# Fitting a nanobody to the helices of a sugar transporter subunit

How do you cover a patch of greasy side chains without stranding the polar groups around it? That is the problem posed by the PTS lactose/cellobiose transporter subunit IIA from Lactobacillaceae, whose helices display methionine, isoleucine and leucine alongside histidine, aspartate and threonine.

Target sequence: MEKSTKSQELISVSMQIIMHAGNAKNLASSAFEAAKTKNFKKAQEQIDSARSEITSAHNAQTNIIQSEAKGVVYDYSPLFAHAQDTLMTISSEMNNIERMIEVLKILFEKEENYNE

Starting nanobody: QLQLVETGGGLVKPGGSLRLSCVVSGFTDDDYYDAWVRQAPGKELEWVSSIYSKDGDTYYEDSVKGRFTISTDNAKNTLYLQMSSLKPEDTAVYYCMRIVLTTYLQLYWGQGTQVTVSS

Backbone model:
């Protein structure tokens, strides 16, 4: 049974969003682990890669959003809704990880000065 | 806890076939999507195909439609990707992925298997 073109587009975009967001989460988690051992160069490289993955996830849904703004009607897709929620949640997690890395930088600088 | 292990990759000539397997072990809910994704050298990750656990509906990226077939064997808890009419542009590391549909969506990834299509 052939699925509608719009239904298949939503599933395809959902999978792309989930794939990119999941990779971004893995990269951000690895960046934090690197920062915990003072490898801030590696941590920054992995954060940059994670941001690129977030951008790719947002780009995957752009055509759907633009079509909807022009009046195309898509059926409700629970998977697409979960994909968007996953993207937003991981984006927030990544922002928090970046803040935690900055805190680690401050703490390690303070520790070094104290031990002089 | 949930582990996915891909096998079946290798070197194959253009026009050839390969069958990838992904054995899933550990506890899982029964409401999920299984997927194949791939990454060619120097390229971004690309979704290839998905199958839904509840109804067996399948989904394919346009460039593989008619050439690749996703399937499952629930008795063996194994996901398959039958690849035919392989092209050099299909060269990539192939990963299996499970998306468990719970209140808190959970993603599980395999470690990947290399597919090389070359003369």
């Amino acid at each position: 049974m052939e699925k509608s073109t719009k239904s298949q587009e939503l599933i395809s975009v959902s999978m792309q969003i989930i794939m990119h967001a999941g990779n971004a989460k893995n990269l951000a988690s690895s960046a934090f682990e690197a920062a915990k051992t003072k490898n801030f160069k590696k941590a920054q490289e992995q954060i940059d890669s994670a941001r690129s993955e977030i951008t790719s996830a947002h780009n995957a849904q752009t055509n759907i959003i633009q079509s909807e703004a022009k009046g195309v009607v898509y059926d409700y897709s629970p998977l697409f809704a979960h994909a968007q929620d996953t993207l937003m949640t991981i984006s927030s997690e990544m922002n928090n990880i970046e803040r935690m890395i900055e805190v680690l930088k401050i703490l390690f600088e303070k520790e070094e000065n104290y031990n002089e | 806890q949930l582990q996915l292990v891909e096998t079946g990759g290798g070197l194959v000539k253009p026009g050839g076939s390969l069958r990838l397997s992904c054995v899933v072990s550990g506890f899982t809910d029964d409401d999920y999507y299984d997927a194949w994704v791939r990454q060619a050298p120097g390229k971004e990750l690309e979704w290839v195909s998905s199958i839904y656990s509840k109804d067996g509906d399948t989904y394919y990226e346009d460039s593989v439609k008619g050439r690749f077939t996703i399937s499952t064997d629930n008795a063996k808890n194994t996901l398959y990707l039958q690849m035919s009419s392989l092209k050099p542009e299909d060269t990539a590391v192939y990963y299996c992925m499970r998306i468990v549909l719970t209140t808190y969506l959970q993603l599980y990834w395999g470690q990947g298997t290399q597919v090389t299509v070359s003369s």

All structures here, and all verdicts on whether an edit helps, hurts or leaves binding alone, are computed rather than measured. Each mutant is compared with the parent sequence, the best design so far. Numbering runs sequentially along each chain, without an antibody scheme, and edits are always in the binder.

## 1. What do p.Leu105Tyr and p.Leu107Ile do in CDR3?

The mutant is a comparable predicted binder, so the parent sequence stays. Leu105 rests against target Ile18 and His82, whereas the larger tyrosine finds no lasting partner. Ile107 still reaches target Ile18, and binder Tyr33 picks up target Ile11, perhaps offsetting the loss.

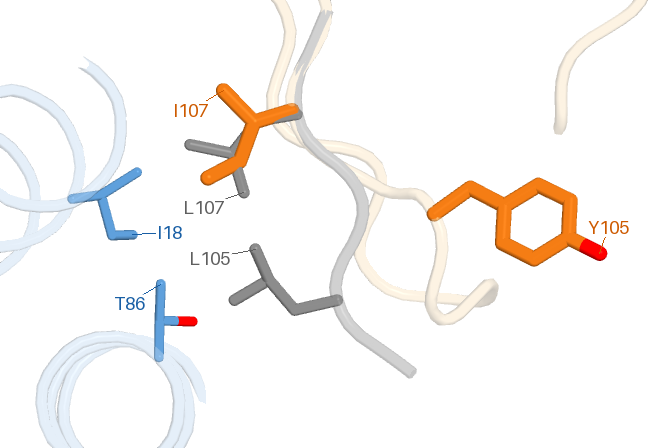
Edits p.Leu105Tyr and p.Leu107Ile by target Ile18 and Thr86 (blue), with the old binder laid onto the new pose, old side chains gray and new ones orange. In every panel, a dashed line is a polar contact in that particular model; a bond that most other predictions lack is treated as absent in the text.

## 2. How does p.Tyr59Leu fare in CDR2?

Predicted binding is about the same, and the edit is not kept. Leucine holds on to target Ile11 while trading target Lys3 for Gln8, suggesting that an aliphatic side chain can do much of the ring's work.

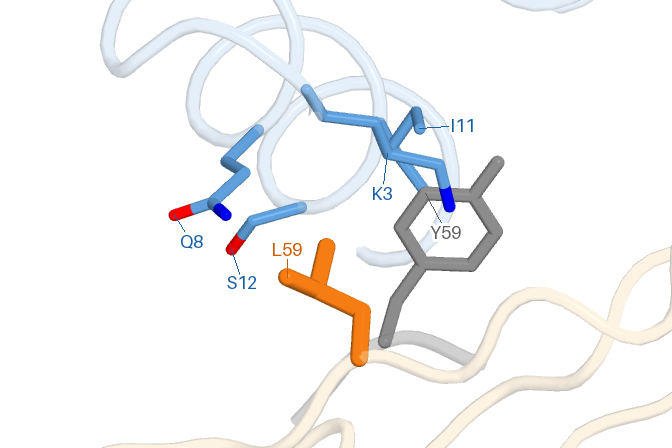
Edit p.Tyr59Leu beside target Lys3, Gln8, Ile11 and Ser12.

## 3. What comes of p.Ser50Gly with p.Ile99Val?

This pair makes a poorer predicted binder, with no reliable placement on the target. In the parent sequence, CDR2's Ser50 and CDR3's Ile99 both meet target Met15, and Ile99 also covers target Ile18. Shortening both may leave that patch underfilled.

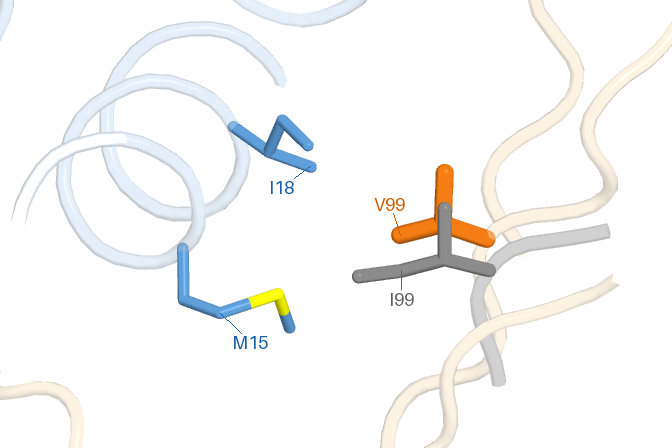
Edit p.Ile99Val with target Met15 and Ile18.

## 4. Where do p.Tyr33Leu and p.Thr58Glu lead?

They give a far poorer predicted binder whose position is uncertain. Tyr33 in CDR1 normally lies against target Met15 and Leu79, while the backbone of Thr58 in CDR2 hydrogen-bonds to target Lys3. Losing the broad ring is a plausible cost, but the two effects cannot be separated.

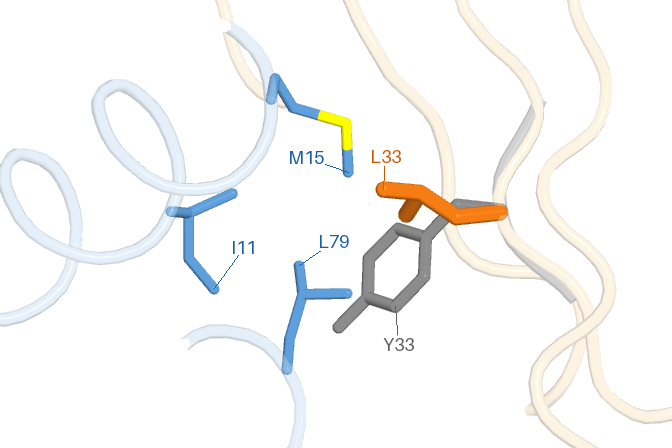
Edit p.Tyr33Leu, laid onto the earlier pose, near target Ile11, Met15 and Leu79.

## 5. What about two tyrosines, p.Thr58Tyr and p.Leu105Tyr?

The result is a poorer predicted binder that does not dock convincingly. At stake are Thr58's backbone bond to target Lys3 and Leu105's contact with target Ile18 and His82. Since mutant 1 tolerates Tyr105, suspicion leans toward the added bulk at 58.

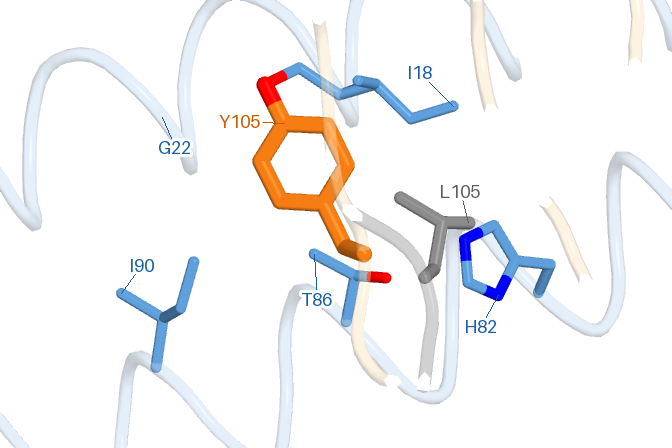
Edit p.Leu105Tyr among target Ile18, Gly22, His82, Thr86 and Ile90.

## 6. How do p.Ser50Gly, p.Tyr59Phe and p.Ile99Leu combine?

Together they yield a far poorer predicted binder, lacking a trustworthy pose. Two edits reshape the surface facing target Met15, and the third strips the hydroxyl from a ring beside target Lys3 and Ile11. Any of them could contribute.

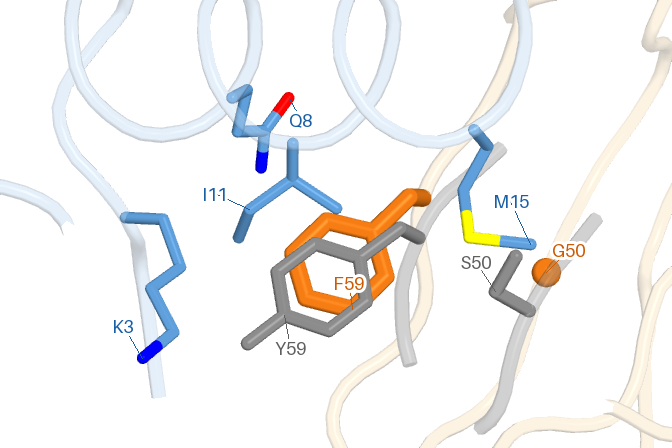
Edits p.Tyr59Phe and p.Ser50Gly with target Lys3, Gln8, Ile11 and Met15.

## 7. What follows from p.Asp29Phe, p.Met97Ala and p.Thr102Asp?

This mutant is a poorer predicted binder and cannot be placed with confidence. Neither Asp29 in CDR1 nor Met97 in CDR3 has a steady target partner beforehand, and CDR3's Thr102 only grazes target His82. The contacts do not explain the decline.

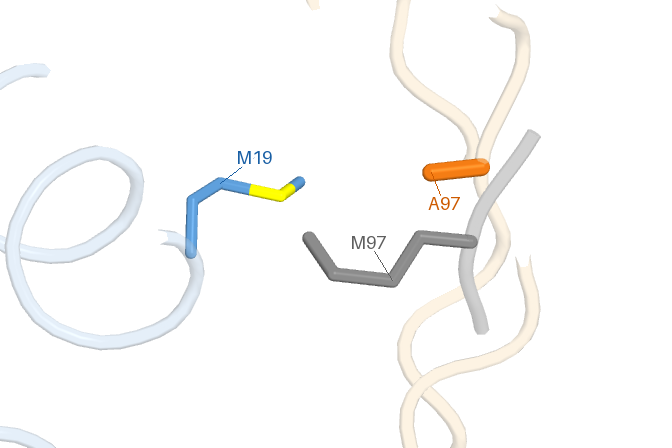
Edit p.Met97Ala near target Met19.

## 8. What happens with p.Ile99Trp and p.Leu107Glu?

The mutant is a better predicted binder and becomes the parent sequence. The large indole at 99 keeps target Met15 and Ile18 and adds Met19, while Glu107 only brushes Ile18. As the pose shifts, framework Trp109 leaves target Met19, framework Glu44 meets target Asn23 and Leu27, and Tyr33 gains target Ile11. This comparison cannot credit either edit alone.

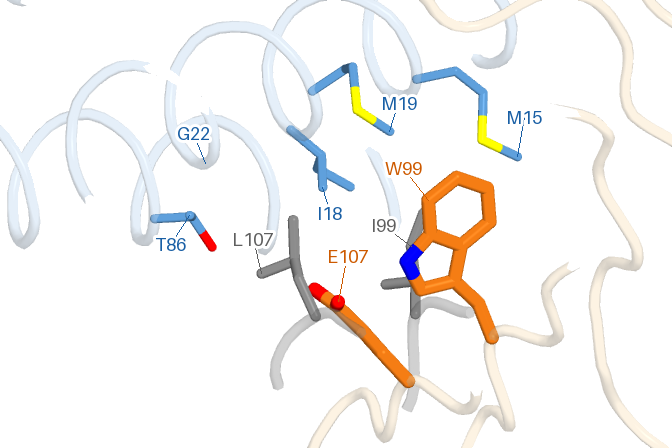
Edits p.Ile99Trp and p.Leu107Glu with target Met15, Ile18, Met19, Gly22 and Thr86.

## 9. Does a longer acid in CDR2, p.Asp55Glu, matter?

It makes a poorer predicted binder. Asp55 has no stable partner, whereas Glu55 and binder Asp57 both form salt bridges with target Lys3. Meanwhile framework Leu45 loses target Met19. Charge pairs on a loop may be worth less than that nonpolar contact.

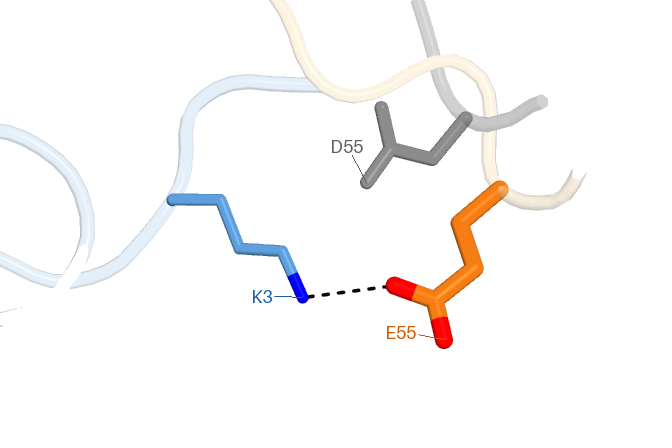
Edit p.Asp55Glu beside target Lys3.

## 10. How do p.Tyr33Arg and p.Tyr59Phe play out?

A far poorer predicted binder results, without a dependable pose. In the parent sequence, Tyr33 spans target Ile11, Met15 and Leu79, and Tyr59 touches target Gln8 and Ile11. Arginine's charge probably suits that oily patch badly, although the missing hydroxyl at 59 may also matter.

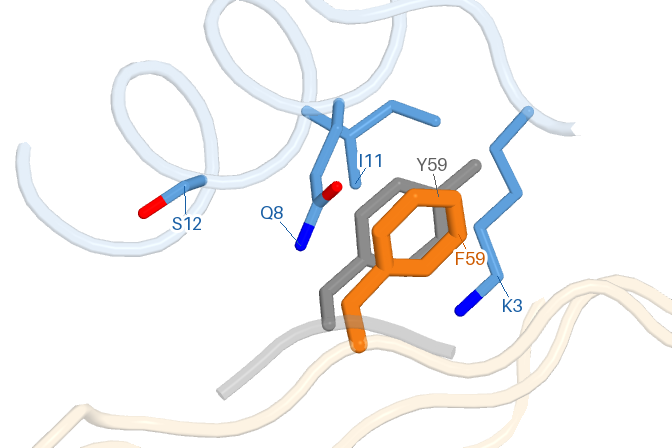
Edit p.Tyr59Phe near target Lys3, Gln8, Ile11 and Ser12.

## 11. What does the reversion p.Trp99Ile do?

It produces a better predicted binder and is carried forward. Ile99 contacts target Met15 and Leu79, giving up Ile18 and Met19. Binder Trp109 regains target Met19, Leu101 reaches target Pro78, and Glu107 hydrogen-bonds to target His82, although Tyr33 loses target Met15 and Leu45 loses target Met19.

The smaller side chain may let CDR3 settle more comfortably. Only Glu107 now differs from the start, so the gain in mutant 8 does not require tryptophan.

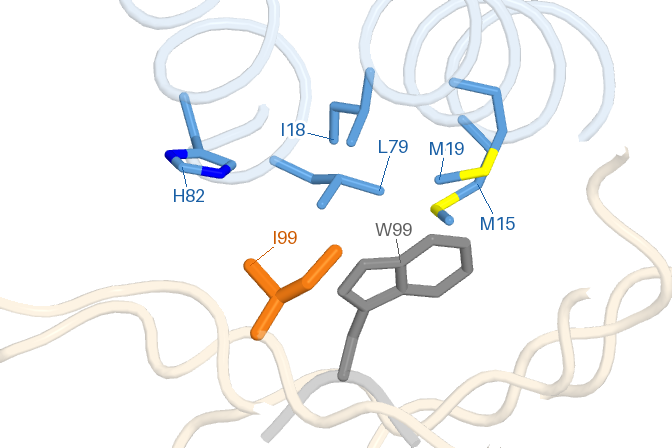
Edit p.Trp99Ile among target Met15, Ile18, Met19, Leu79 and His82.

## 12. What is the effect of p.Tyr59Pro, p.Leu101Val and p.Glu107Leu?

The trio is a far poorer predicted binder, and its placement is unresolved. It alters the residues contacting target Gln8 and Ile11 (Tyr59), Pro78 (Leu101) and His82 (Glu107). Proline may also distort the backbone at 59, but no single cause is isolated.

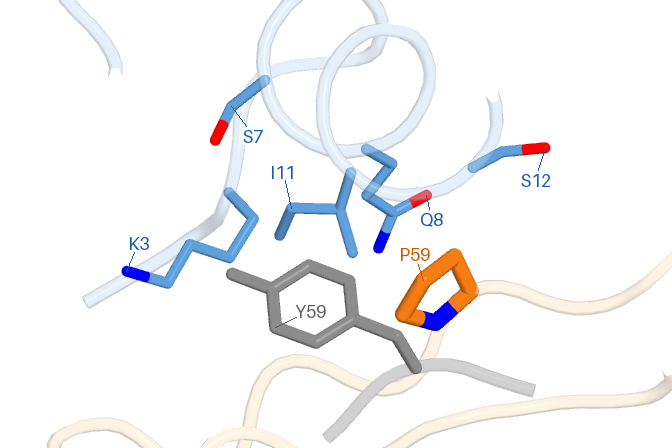
Edit p.Tyr59Pro with target Lys3, Ser7, Gln8, Ile11 and Ser12.

## 13. How does CDR3 respond to p.Gln106Val?

This one edit makes a far poorer predicted binder. Gln106 both leans on target His82 and hydrogen-bonds to it, while valine makes no lasting contact. In this pose, glutamine's reach and polar amide appear important.

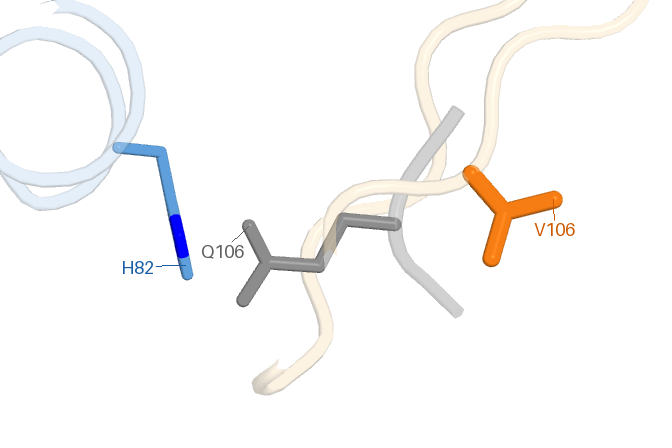
Edit p.Gln106Val beside target His82.

## 14. Where do p.Ser50Val, p.Tyr104Pro and p.Glu107Leu take the design?

They make a better predicted binder, and all three enter the parent sequence. Val50 presses against target Met15, which serine only skims. In CDR3, Pro104 meets target Thr86 and Thr89 where tyrosine has no steady partner, and Leu107 trades the bond to target His82 for contact with Ile18.

The pose shifts: binder Trp47 gains target Ile11, Tyr59 gains target Ser7, and Tyr60's backbone bonds to target Gln8. Framework positions 37, 44 and 45 give up contacts with target Met19 or Asn23. Closer nonpolar fit and a stiffer loop could explain the gain, though the credit belongs to the set.

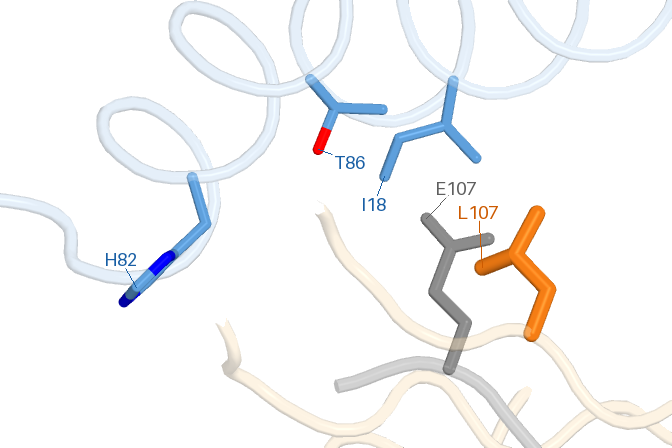
Edit p.Glu107Leu with target Ile18, His82 and Thr86.

## 15. What does p.Thr103Glu bring to CDR3?

The mutant is a poorer predicted binder. Thr103 hydrogen-bonds to target His82 and Asp85. Glutamate still touches the histidine but loses both bonds and puts its negative charge near the aspartate, which probably repels it.

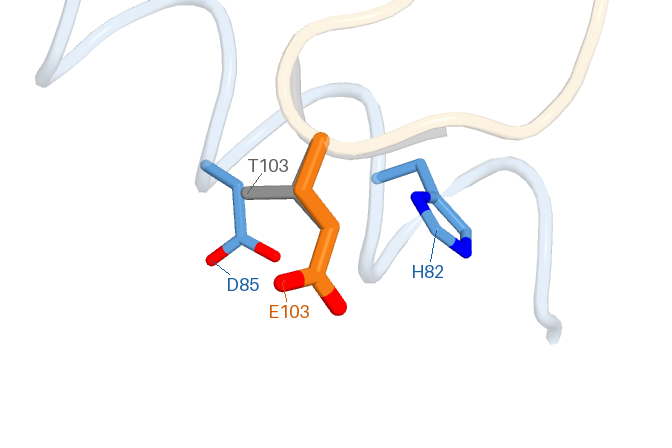
Edit p.Thr103Glu near target His82 and Asp85.

## 16. How do p.Ala35Gly, p.Asp57Ile and p.Ile99Leu fare together?

They add up to a poorer predicted binder. Position 35 in CDR1 loses its faint touch on target Met15, and position 57 in CDR2 lets go of target Lys3. Leu99 retains target Met15 and Ile18, and binder Met97 joins it on Met15. However, Thr103 loses its bond to target His82 and Leu107 leaves target Ile18, suggesting a less well seated CDR3.

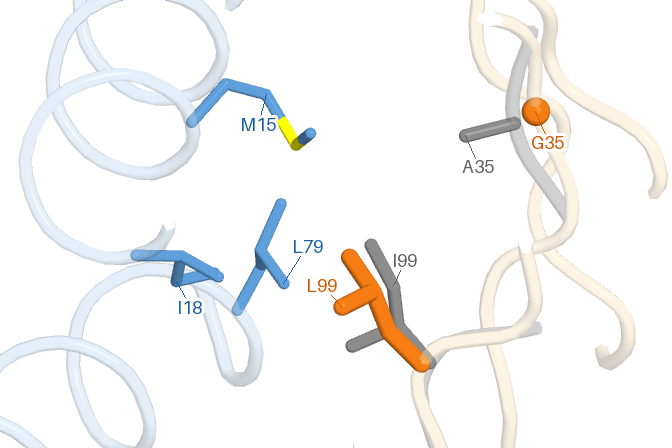
Edits p.Ile99Leu and p.Ala35Gly with target Met15, Ile18 and Leu79.

## 17. What results from p.Tyr59Phe, p.Pro104Asn and p.Leu105Ser?

This combination is a poorer predicted binder. Phe59 drops target Gln8, Asn104 drops target Thr86, and Ser105 exchanges target Ile18, His82 and Thr86 for a backbone bond to Lys25. Binder Thr102 and Thr103 lose their bonds to target His82, and Tyr33 leaves target Ile11. A salt bridge from Asp57 to target Lys3 and contact between Ile99 and target Leu79 apparently cannot compensate.

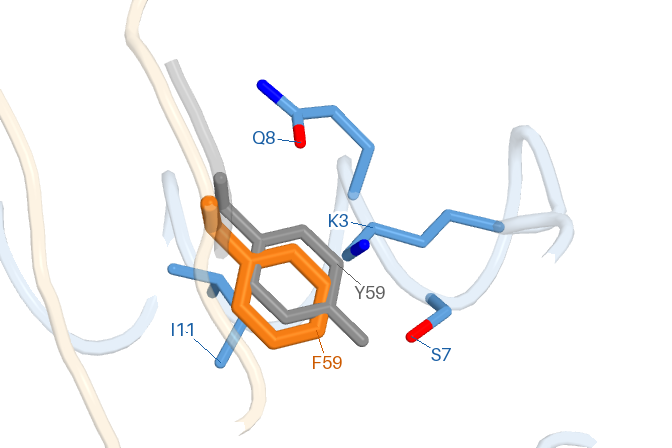
Edit p.Tyr59Phe beside target Lys3, Ser7, Gln8 and Ile11.

## What this target wants

Mutant 14 ranks highest and is a far better predicted binder than the start. With positions 99 and 107 back at their starting residues, it differs only by p.Ser50Val and p.Tyr104Pro.

Final nanobody: QLQLVETGGGLVKPGGSLRLSCVVSGFTDDDYYDAWVRQAPGKELEWVSVIYSKDGDTYYEDSVKGRFTISTDNAKNTLYLQMSSLKPEDTAVYYCMRIVLTTPLQLYWGQGTQVTVSS

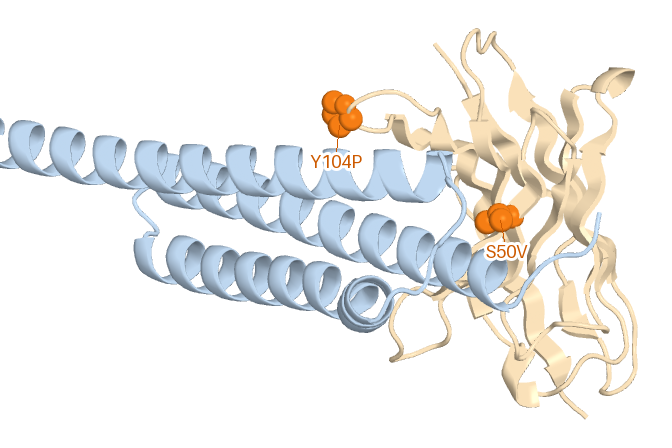
The final complex, with the target pale blue, the binder pale orange and side chains that differ from the start as orange spheres.

The predictions favor nonpolar cover for target Ile11, Met15, Ile18, Met19 and Leu79. In the confidently modelled final complex, this comes from binder aromatics at 33, 47 and 59 and aliphatic side chains at 50, 99, 101, 105 and 107. Isoleucine is preferred to tryptophan at 99, while leucine is tolerated at 59 in the starting design.

Around target His82, Asp85, Thr86 and Thr89, they favor hydrogen bonding and a snug CDR3, with a small hydroxyl side chain at 103 and, alongside Val50, proline at 104. In an earlier pose, binder Gln106 and Glu107 supply the bonds to that histidine.

They disfavor glutamate at 55 or 103 and valine in place of a bonded Gln106. On the less direct evidence of combined edits, they also argue against replacing Tyr33, putting glycine at 50 or putting proline at 59.